# Antibody mutations at the interface with ribosomal protein uS15

The antibody Fv covers a surface of small ribosomal subunit protein uS15 formed by several helices and a loop near the C-terminus, where charged and polar side chains mix with aliphatic ones. All structures and binding effects described here are predictions, not measurements.

Target sequence: MIDKQQVISDNAAGANDTGSTAVQVALLTARINNLAGHLQTNKKDKAGQRGLQLMNGQRRRLLKYLERTDYDAYIALTDKLGIRRGQRIVR

Starting design: VH: EVQLVESGGGLVQPGRSLRLSCTASGFDLSLYSMSWVRQAPGKGLEWVAEITSFLNEYHTEYAESVKGRFTISRDDSKSIVYLQMNSLRTEDTALYYCTRIVSGLVPGSEWFYHAMDVWGKGTTVTVSS VL: DIQMTQSPSSVSASVGDRVTITCRASQSYRNNLNWYQQKPGKAPKLLIYAAKYLESGVPSRFSGSGSGTDFTLTISSLQPEDFASYFCQQLYGGIWTFGGGTKVEME

In silico complex, binder last:
Amino acid sequence: MIDKQQVISDNAAGANDTGSTAVQVALLTARINNLAGHLQTNKKDKAGQRGLQLMNGQRRRLLKYLERTDYDAYIALTDKLGIRRGQRIVR
Amino acid sequence: EVQLVESGGGLVQPGRSLRLSCTASGFDLSLYSMSWVRQAPGKGLEWVAEITSFLNEYHTEYAESVKGRFTISRDDSKSIVYLQMNSLRTEDTALYYCTRIVSGLVPGSEWFYHAMDVWGKGTTVTVSS
Amino acid sequence: DIQMTQSPSSVSASVGDRVTITCRASQSYRNNLNWYQQKPGKAPKLLIYAAKYLESGVPSRFSGSGSGTDFTLTISSLQPEDFASYFCQQLYGGIWTFGGGTKVEME
């Protein structure tokens, strides 16, 4: 079981929009990791495979938003959660 | 049983190309980052390239010594990782290992670790005139 | 660029000896340092991850310690199967770097 209150406590940065985004990414990451582990032993679970792809897409969009709006928070969060980053997009 | 089997090594002349393959079995390749590590005869280990899973958007990274010449890729449907090696040089002579990267939570911590937990036996590349 | 300095480059030891190998990183991140064992003619094997945690199946005579930039692998009582080369490794900034290796050989 995912301890939602612990995840929220560990990742909350305040009442701003980027704090809410960071918490959502952390919760999705916990769910993604749990589902990925399940799928290693249940390779025929097609609904689970689709769910993993959907959650990963949701997380990707939130990470793009965070990278654009608060790069320091993006770096800190991805380092904390073990999310590998691509090359920084410079505009 | 989790296995990585490399193939495609051989003797080639400088400036030529070679493609290595790594066939994965016993696990779902699509969920893991993978890398290539090489070891020149009598020398230490040198990381060459990494490709992440779809969970990290198939991001690639390369050692500076091979950047622009080597391309790592994957075909998850066939459970194969590739290393395309162009413009080969004598210093590329080595035994090339395919590796699987594991990530997990450091015990008692909020932080993740990464490590190469499964290695193949390697395939030999010799670049000589 | 990260550099990993591993010492000694070789050590001659006998069964029962305590062996200590050090690894110094030019920069380090969250103690994400691994140790690998490579026996002659074989692929490397993950021994220790995150500086101090033993991979499953690794004997308790192996231990890892250190933090920041200075790390140590200790074999408390060397066994015949421990004669091998040992490599430290770090991931920093998306780049993997190995130490130069330490060969532990029979005296």

Numbering is sequential along each chain. At the start, CDR-H1 lies against target Q40, while CDR-H2 spans the helix carrying L52 to R60 and the loop at R84 to G86. CDR-H3 and CDR-L1 cover the region around target D79. Each mutant is made from, and compared with, the best design so far, called the parent.

## Heavy-chain F54I and H59D

This CDR-H2 pair ranks far worse than the starting design. In the parent, F54 rests on target L52, and H59 lies along R85 and G86. The mutant cannot be placed reliably on the target, so its contacts offer no explanation.

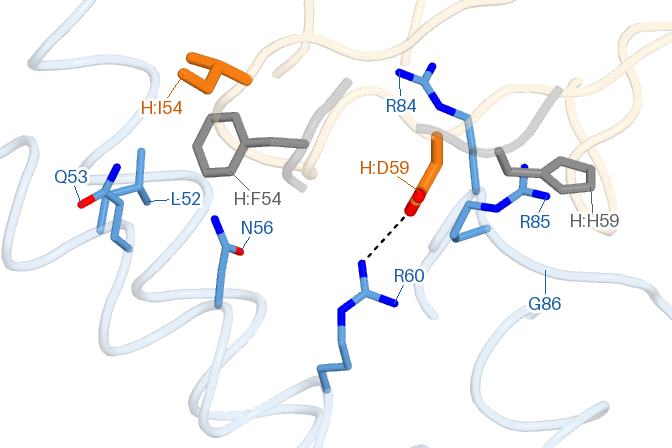
Heavy-chain F54I and H59D near target L52, R85 and G86, with old side chains gray, new ones orange and target residues blue. Dashes in these pictures mark polar contacts in a single prediction; some don't hold up in repeat predictions, and the text doesn't count them.

## Heavy-chain D28I and E110V

Together these mutations are predicted to stabilize the complex, and the mutant becomes the parent. In CDR-H1, D28 only grazes target Q40 and K43, whereas I28 packs against both and L39, adding a backbone hydrogen bond to Q40. In CDR-H3, V110 gives up a salt bridge to target K80 but removes a negative charge beside D10. Either change could account for the gain.

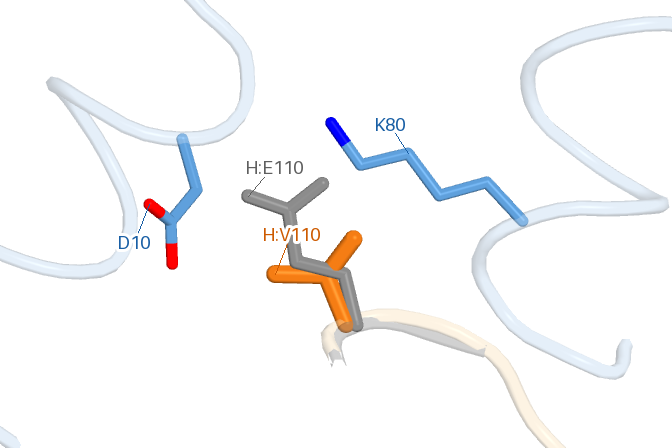
Heavy-chain E110V beside target D10 and K80.

## Heavy-chain F54E and E57D

The modelled interaction gets weaker. E54 loses the ring's packing against target L52, while D57 keeps the salt bridge to R60 but loses a hydrogen bond to target N56. A carboxylate may be a poor neighbour for leucine, though the two effects are not separated here.

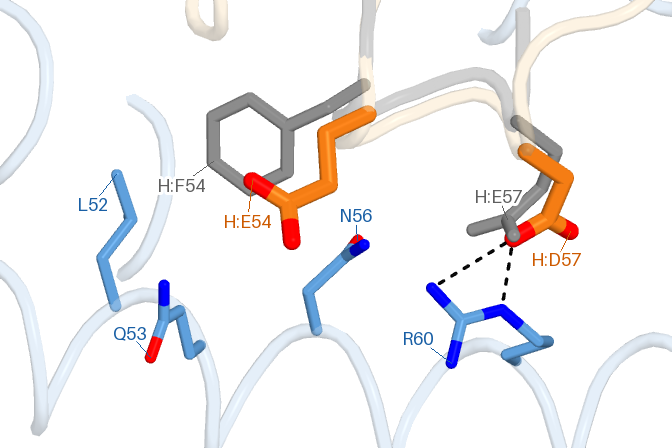
Heavy-chain F54E and E57D near target L52, N56 and R60.

## Heavy-chain I28D and V110P

This combination is predicted to destabilize the complex. D28 keeps the backbone hydrogen bond to target Q40 but no longer packs against L39, Q40 or K43. P110 touches target D10 and K80 as valine does. Lost packing is a plausible cause, although proline may also strain CDR-H3.

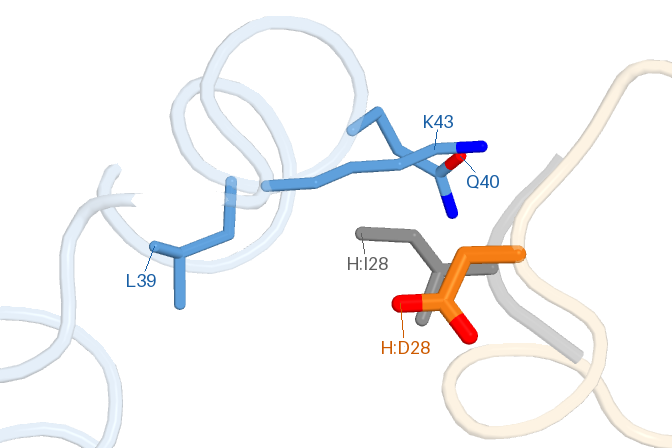
Heavy-chain I28D beside target L39, Q40 and K43.

## Heavy-chain I28S and light-chain Y29N

The mutant ranks worse. The small S28 retains only the backbone hydrogen bond to target Q40, and N29 in CDR-L1 loses tyrosine's hydrogen bond to target D79. Both sites give up contact, so both may contribute.

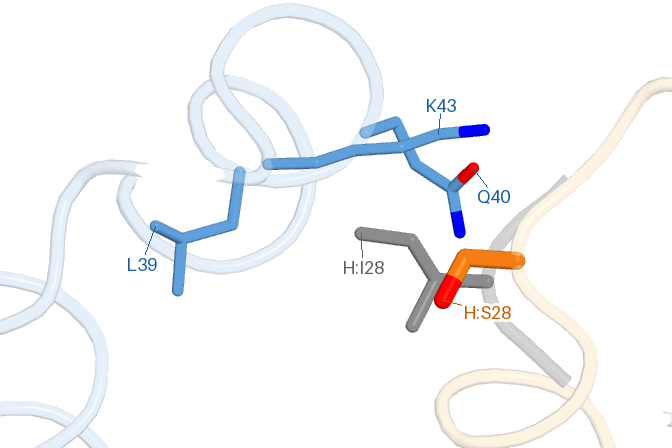
Heavy-chain I28S beside target L39, Q40 and K43.

## Heavy-chain I28Q and T52D

Here the modelled interaction gets much weaker. The mutations replace the isoleucine lying against target L39 and the CDR-H2 threonine lying against target R84 with more polar residues. No dependable binding geometry emerges, leaving the cause open.

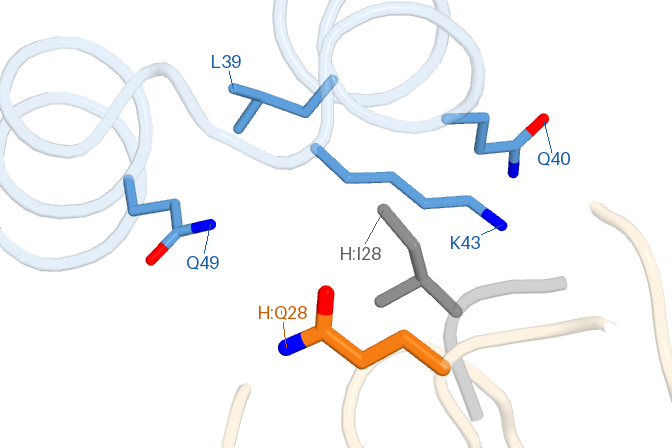
Heavy-chain I28Q near target L39, Q40 and K43.

## Light-chain W96M

This single mutation is predicted to destabilize the complex. Both residues merely brush target R84 from CDR-L3, but contacts shift elsewhere: heavy-chain W111 leaves target D79, and heavy-chain F112 trades G82 for T29 and N33. The light-chain tryptophan may therefore help hold CDR-H3 in position.

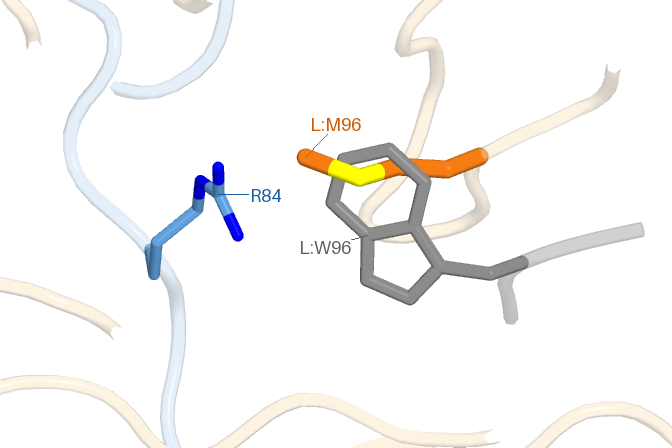
Light-chain W96M near target R84.

## Heavy-chain I28K and L31Y

The double mutant ranks far worse. In the parent, these aliphatic CDR-H1 residues cover target A36, L39, Q40 and K43. Lysine might repel K43 and tyrosine might crowd the helix, but the mutant's placement is too uncertain to support either idea.

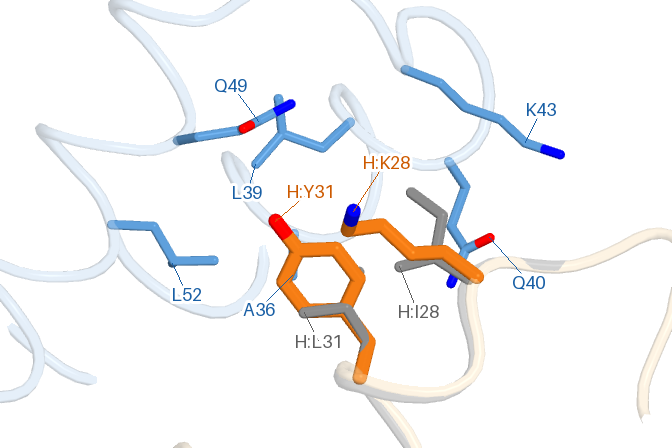
Heavy-chain I28K and L31Y, laid onto the parent's pose, near target A36, Q40 and K43.

## Heavy-chain F27V and N56G

These mutations are predicted to destabilize the complex greatly. Position 27 in CDR-H1 hardly reaches the target with either residue, though neighbouring I28 loses contact with target L39. In CDR-H2, G56 gives up asparagine's packing against target R84. Poorer internal support for CDR-H1 and a looser CDR-H2 are both possible causes.

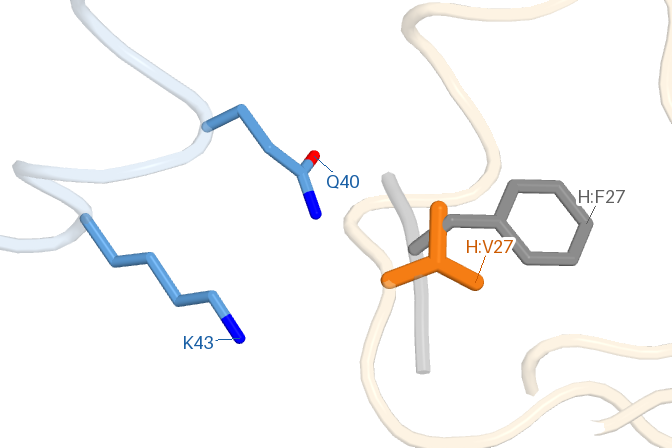
Heavy-chain F27V near target Q40 and K43.

## Heavy-chain H59S and W111Y

The modelled interaction becomes far weaker. S59 loses histidine's packing against target R85 and G86 and its hydrogen bond to the G86 backbone. In CDR-H3, Y111 only skims target K80, where tryptophan covers both D79 and K80. The smaller residues seem to lack the necessary reach.

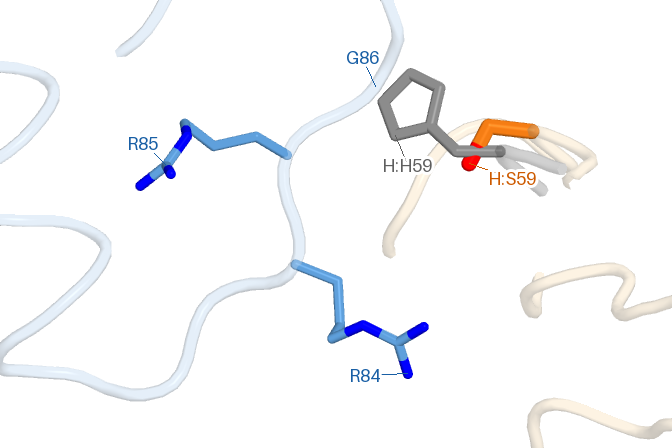
Heavy-chain H59S beside target R84, R85 and G86.

## Heavy-chain N56D and V110E

This pair ranks better and is carried forward alongside I28. D56 keeps the packing against target R84 and adds a hydrogen bond to its backbone. E110 restores the salt bridge to target K80, despite again lying near D10, and heavy-chain F112 gains a backbone-to-backbone hydrogen bond with K80. Position 110 has now changed in both directions within improved pairs, so its own preference is unresolved.

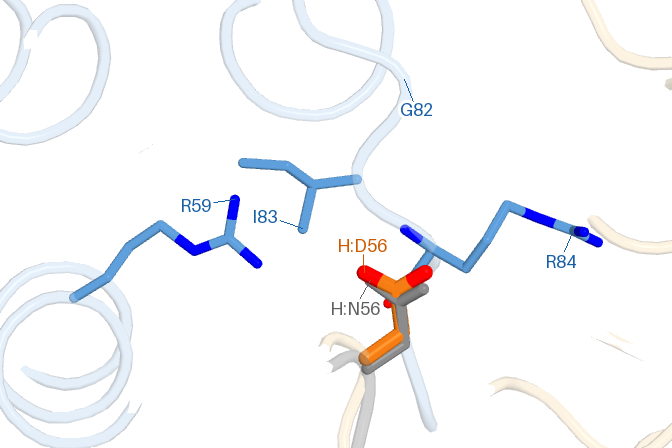
Heavy-chain N56D near target R59, I83 and R84.

## Heavy-chain S103L

Leucine is predicted to stabilize the complex, making this mutant the parent. S103 in CDR-H3 has no consistent target contact, whereas L103 rests on target G82. Heavy-chain F112 leaves that glycine, and heavy-chain H114 gains a hydrogen bond to its backbone. Glycine leaves the main chain accessible, and leucine probably fills the space above it.

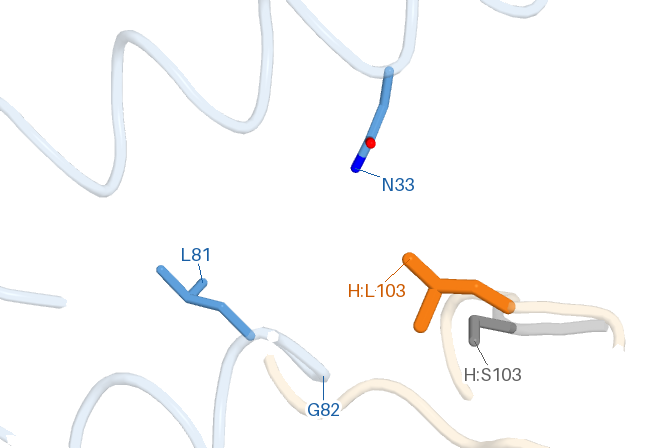
Heavy-chain S103L near target N33, L81 and G82.

## Light-chain Y29K

The ranking is essentially unchanged, and the parent stays. Tyrosine's hydrogen bond and packing with target D79 give way to a salt bridge, apparently an even exchange.

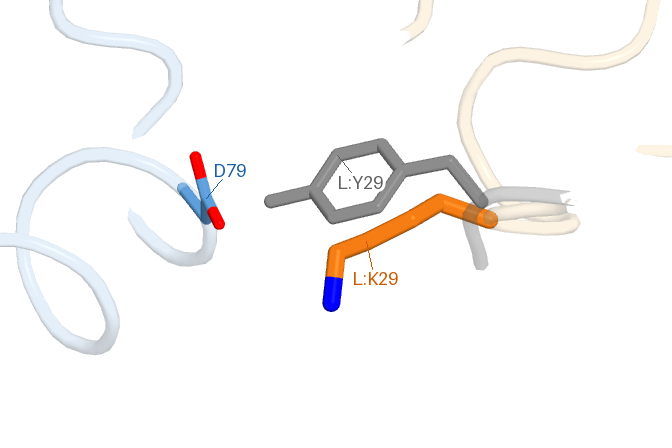
Light-chain Y29K beside target D79.

## Heavy-chain F54M

The modelled interaction is about as strong as before, so F54 is retained. Phenylalanine packs against target L52 and Q53, while methionine makes only glancing contact. Close packing by the ring thus appears dispensable.

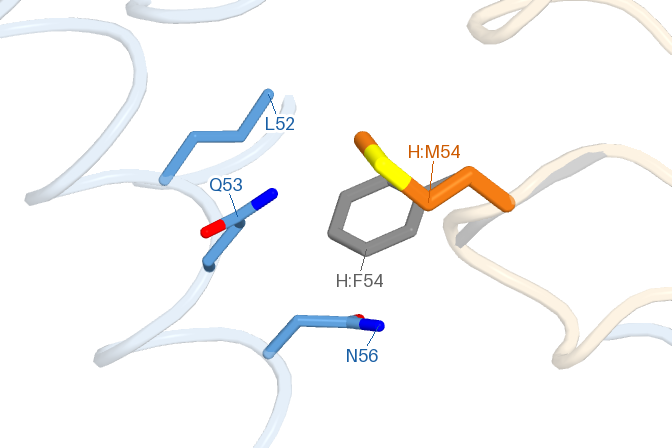
Heavy-chain F54M near target L52, Q53 and N56.

## Heavy-chain E57D

Shortening this side chain leaves predicted stability about the same, and the parent keeps E57. Aspartate loses the hydrogen bond to target N56 but preserves the packing and salt bridge with R60. This points toward F54E as the problem in the earlier pair, although the parent has since changed.

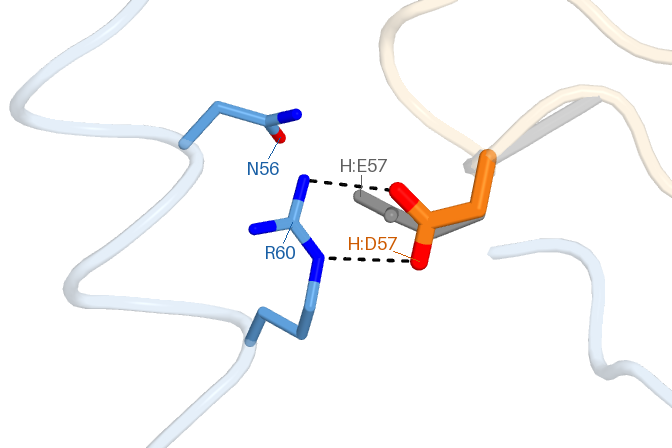
Heavy-chain E57D beside target N56 and R60.

## Heavy-chain F54N and light-chain Y29N

This mutant ranks about level with the parent and is not carried forward. N54 replaces packing against target L52 and Q53 with a hydrogen bond to Q53, while N29 loses contact with target D79. The new bond may offset the losses, or both sites may simply be tolerant.

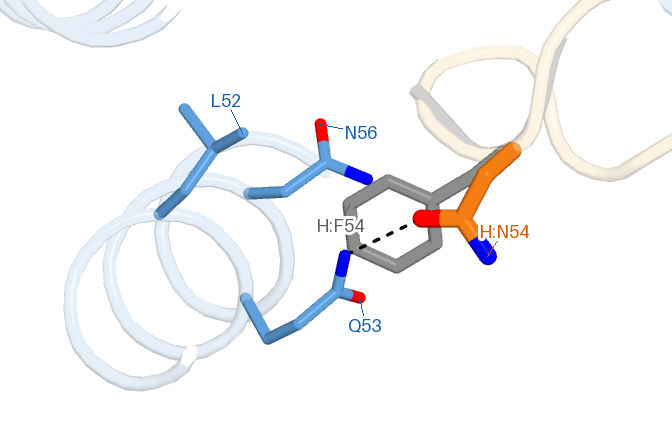
Heavy-chain F54N near target L52, Q53 and N56.

## Heavy-chain D28I, N56D and S103L together

The best design differs from the start by these three mutations and ranks far better than it.

Final design: VH: EVQLVESGGGLVQPGRSLRLSCTASGFILSLYSMSWVRQAPGKGLEWVAEITSFLDEYHTEYAESVKGRFTISRDDSKSIVYLQMNSLRTEDTALYYCTRIVLGLVPGSEWFYHAMDVWGKGTTVTVSS VL: DIQMTQSPSSVSASVGDRVTITCRASQSYRNNLNWYQQKPGKAPKLLIYAAKYLESGVPSRFSGSGSGTDFTLTISSLQPEDFASYFCQQLYGGIWTFGGGTKVEME

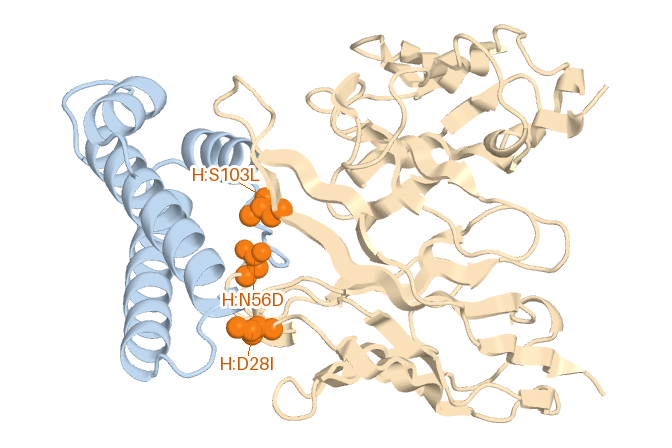
The final complex, with the target pale blue, the binder pale orange and the side chains of heavy-chain I28, D56 and L103 as orange spheres.

## What uS15 wants from a binder

The predictions favor aliphatic side chains at two sites: heavy-chain I28 against target L39, Q40 and K43, and heavy-chain L103 over target G82. Only the leucine's benefit is isolated by a single mutation.

Along target D79 to G86, they favor close packing combined with hydrogen bonds to the backbone. Heavy-chain E50, T52, D56 and H114 surround target R84, heavy-chain H59 follows R85 and G86, and the large ring of heavy-chain W111 covers D79 and K80. Light-chain W96 is preferred to methionine despite making little direct contact.

There is more freedom elsewhere. Either acidic residue at heavy-chain 57 pairs with target R60, and tyrosine or lysine at light-chain 29 suits target D79. Heavy-chain 54 accepts phenylalanine, methionine and, in one paired test, asparagine.

The predictions disfavor heavy chains with polar or charged residues at 28, smaller residues at 59 and 111, or F27V, L31Y, T52D, F54E, F54I, N56G or V110P. These cautions all come from double mutants, so they apply most firmly to the combinations tested.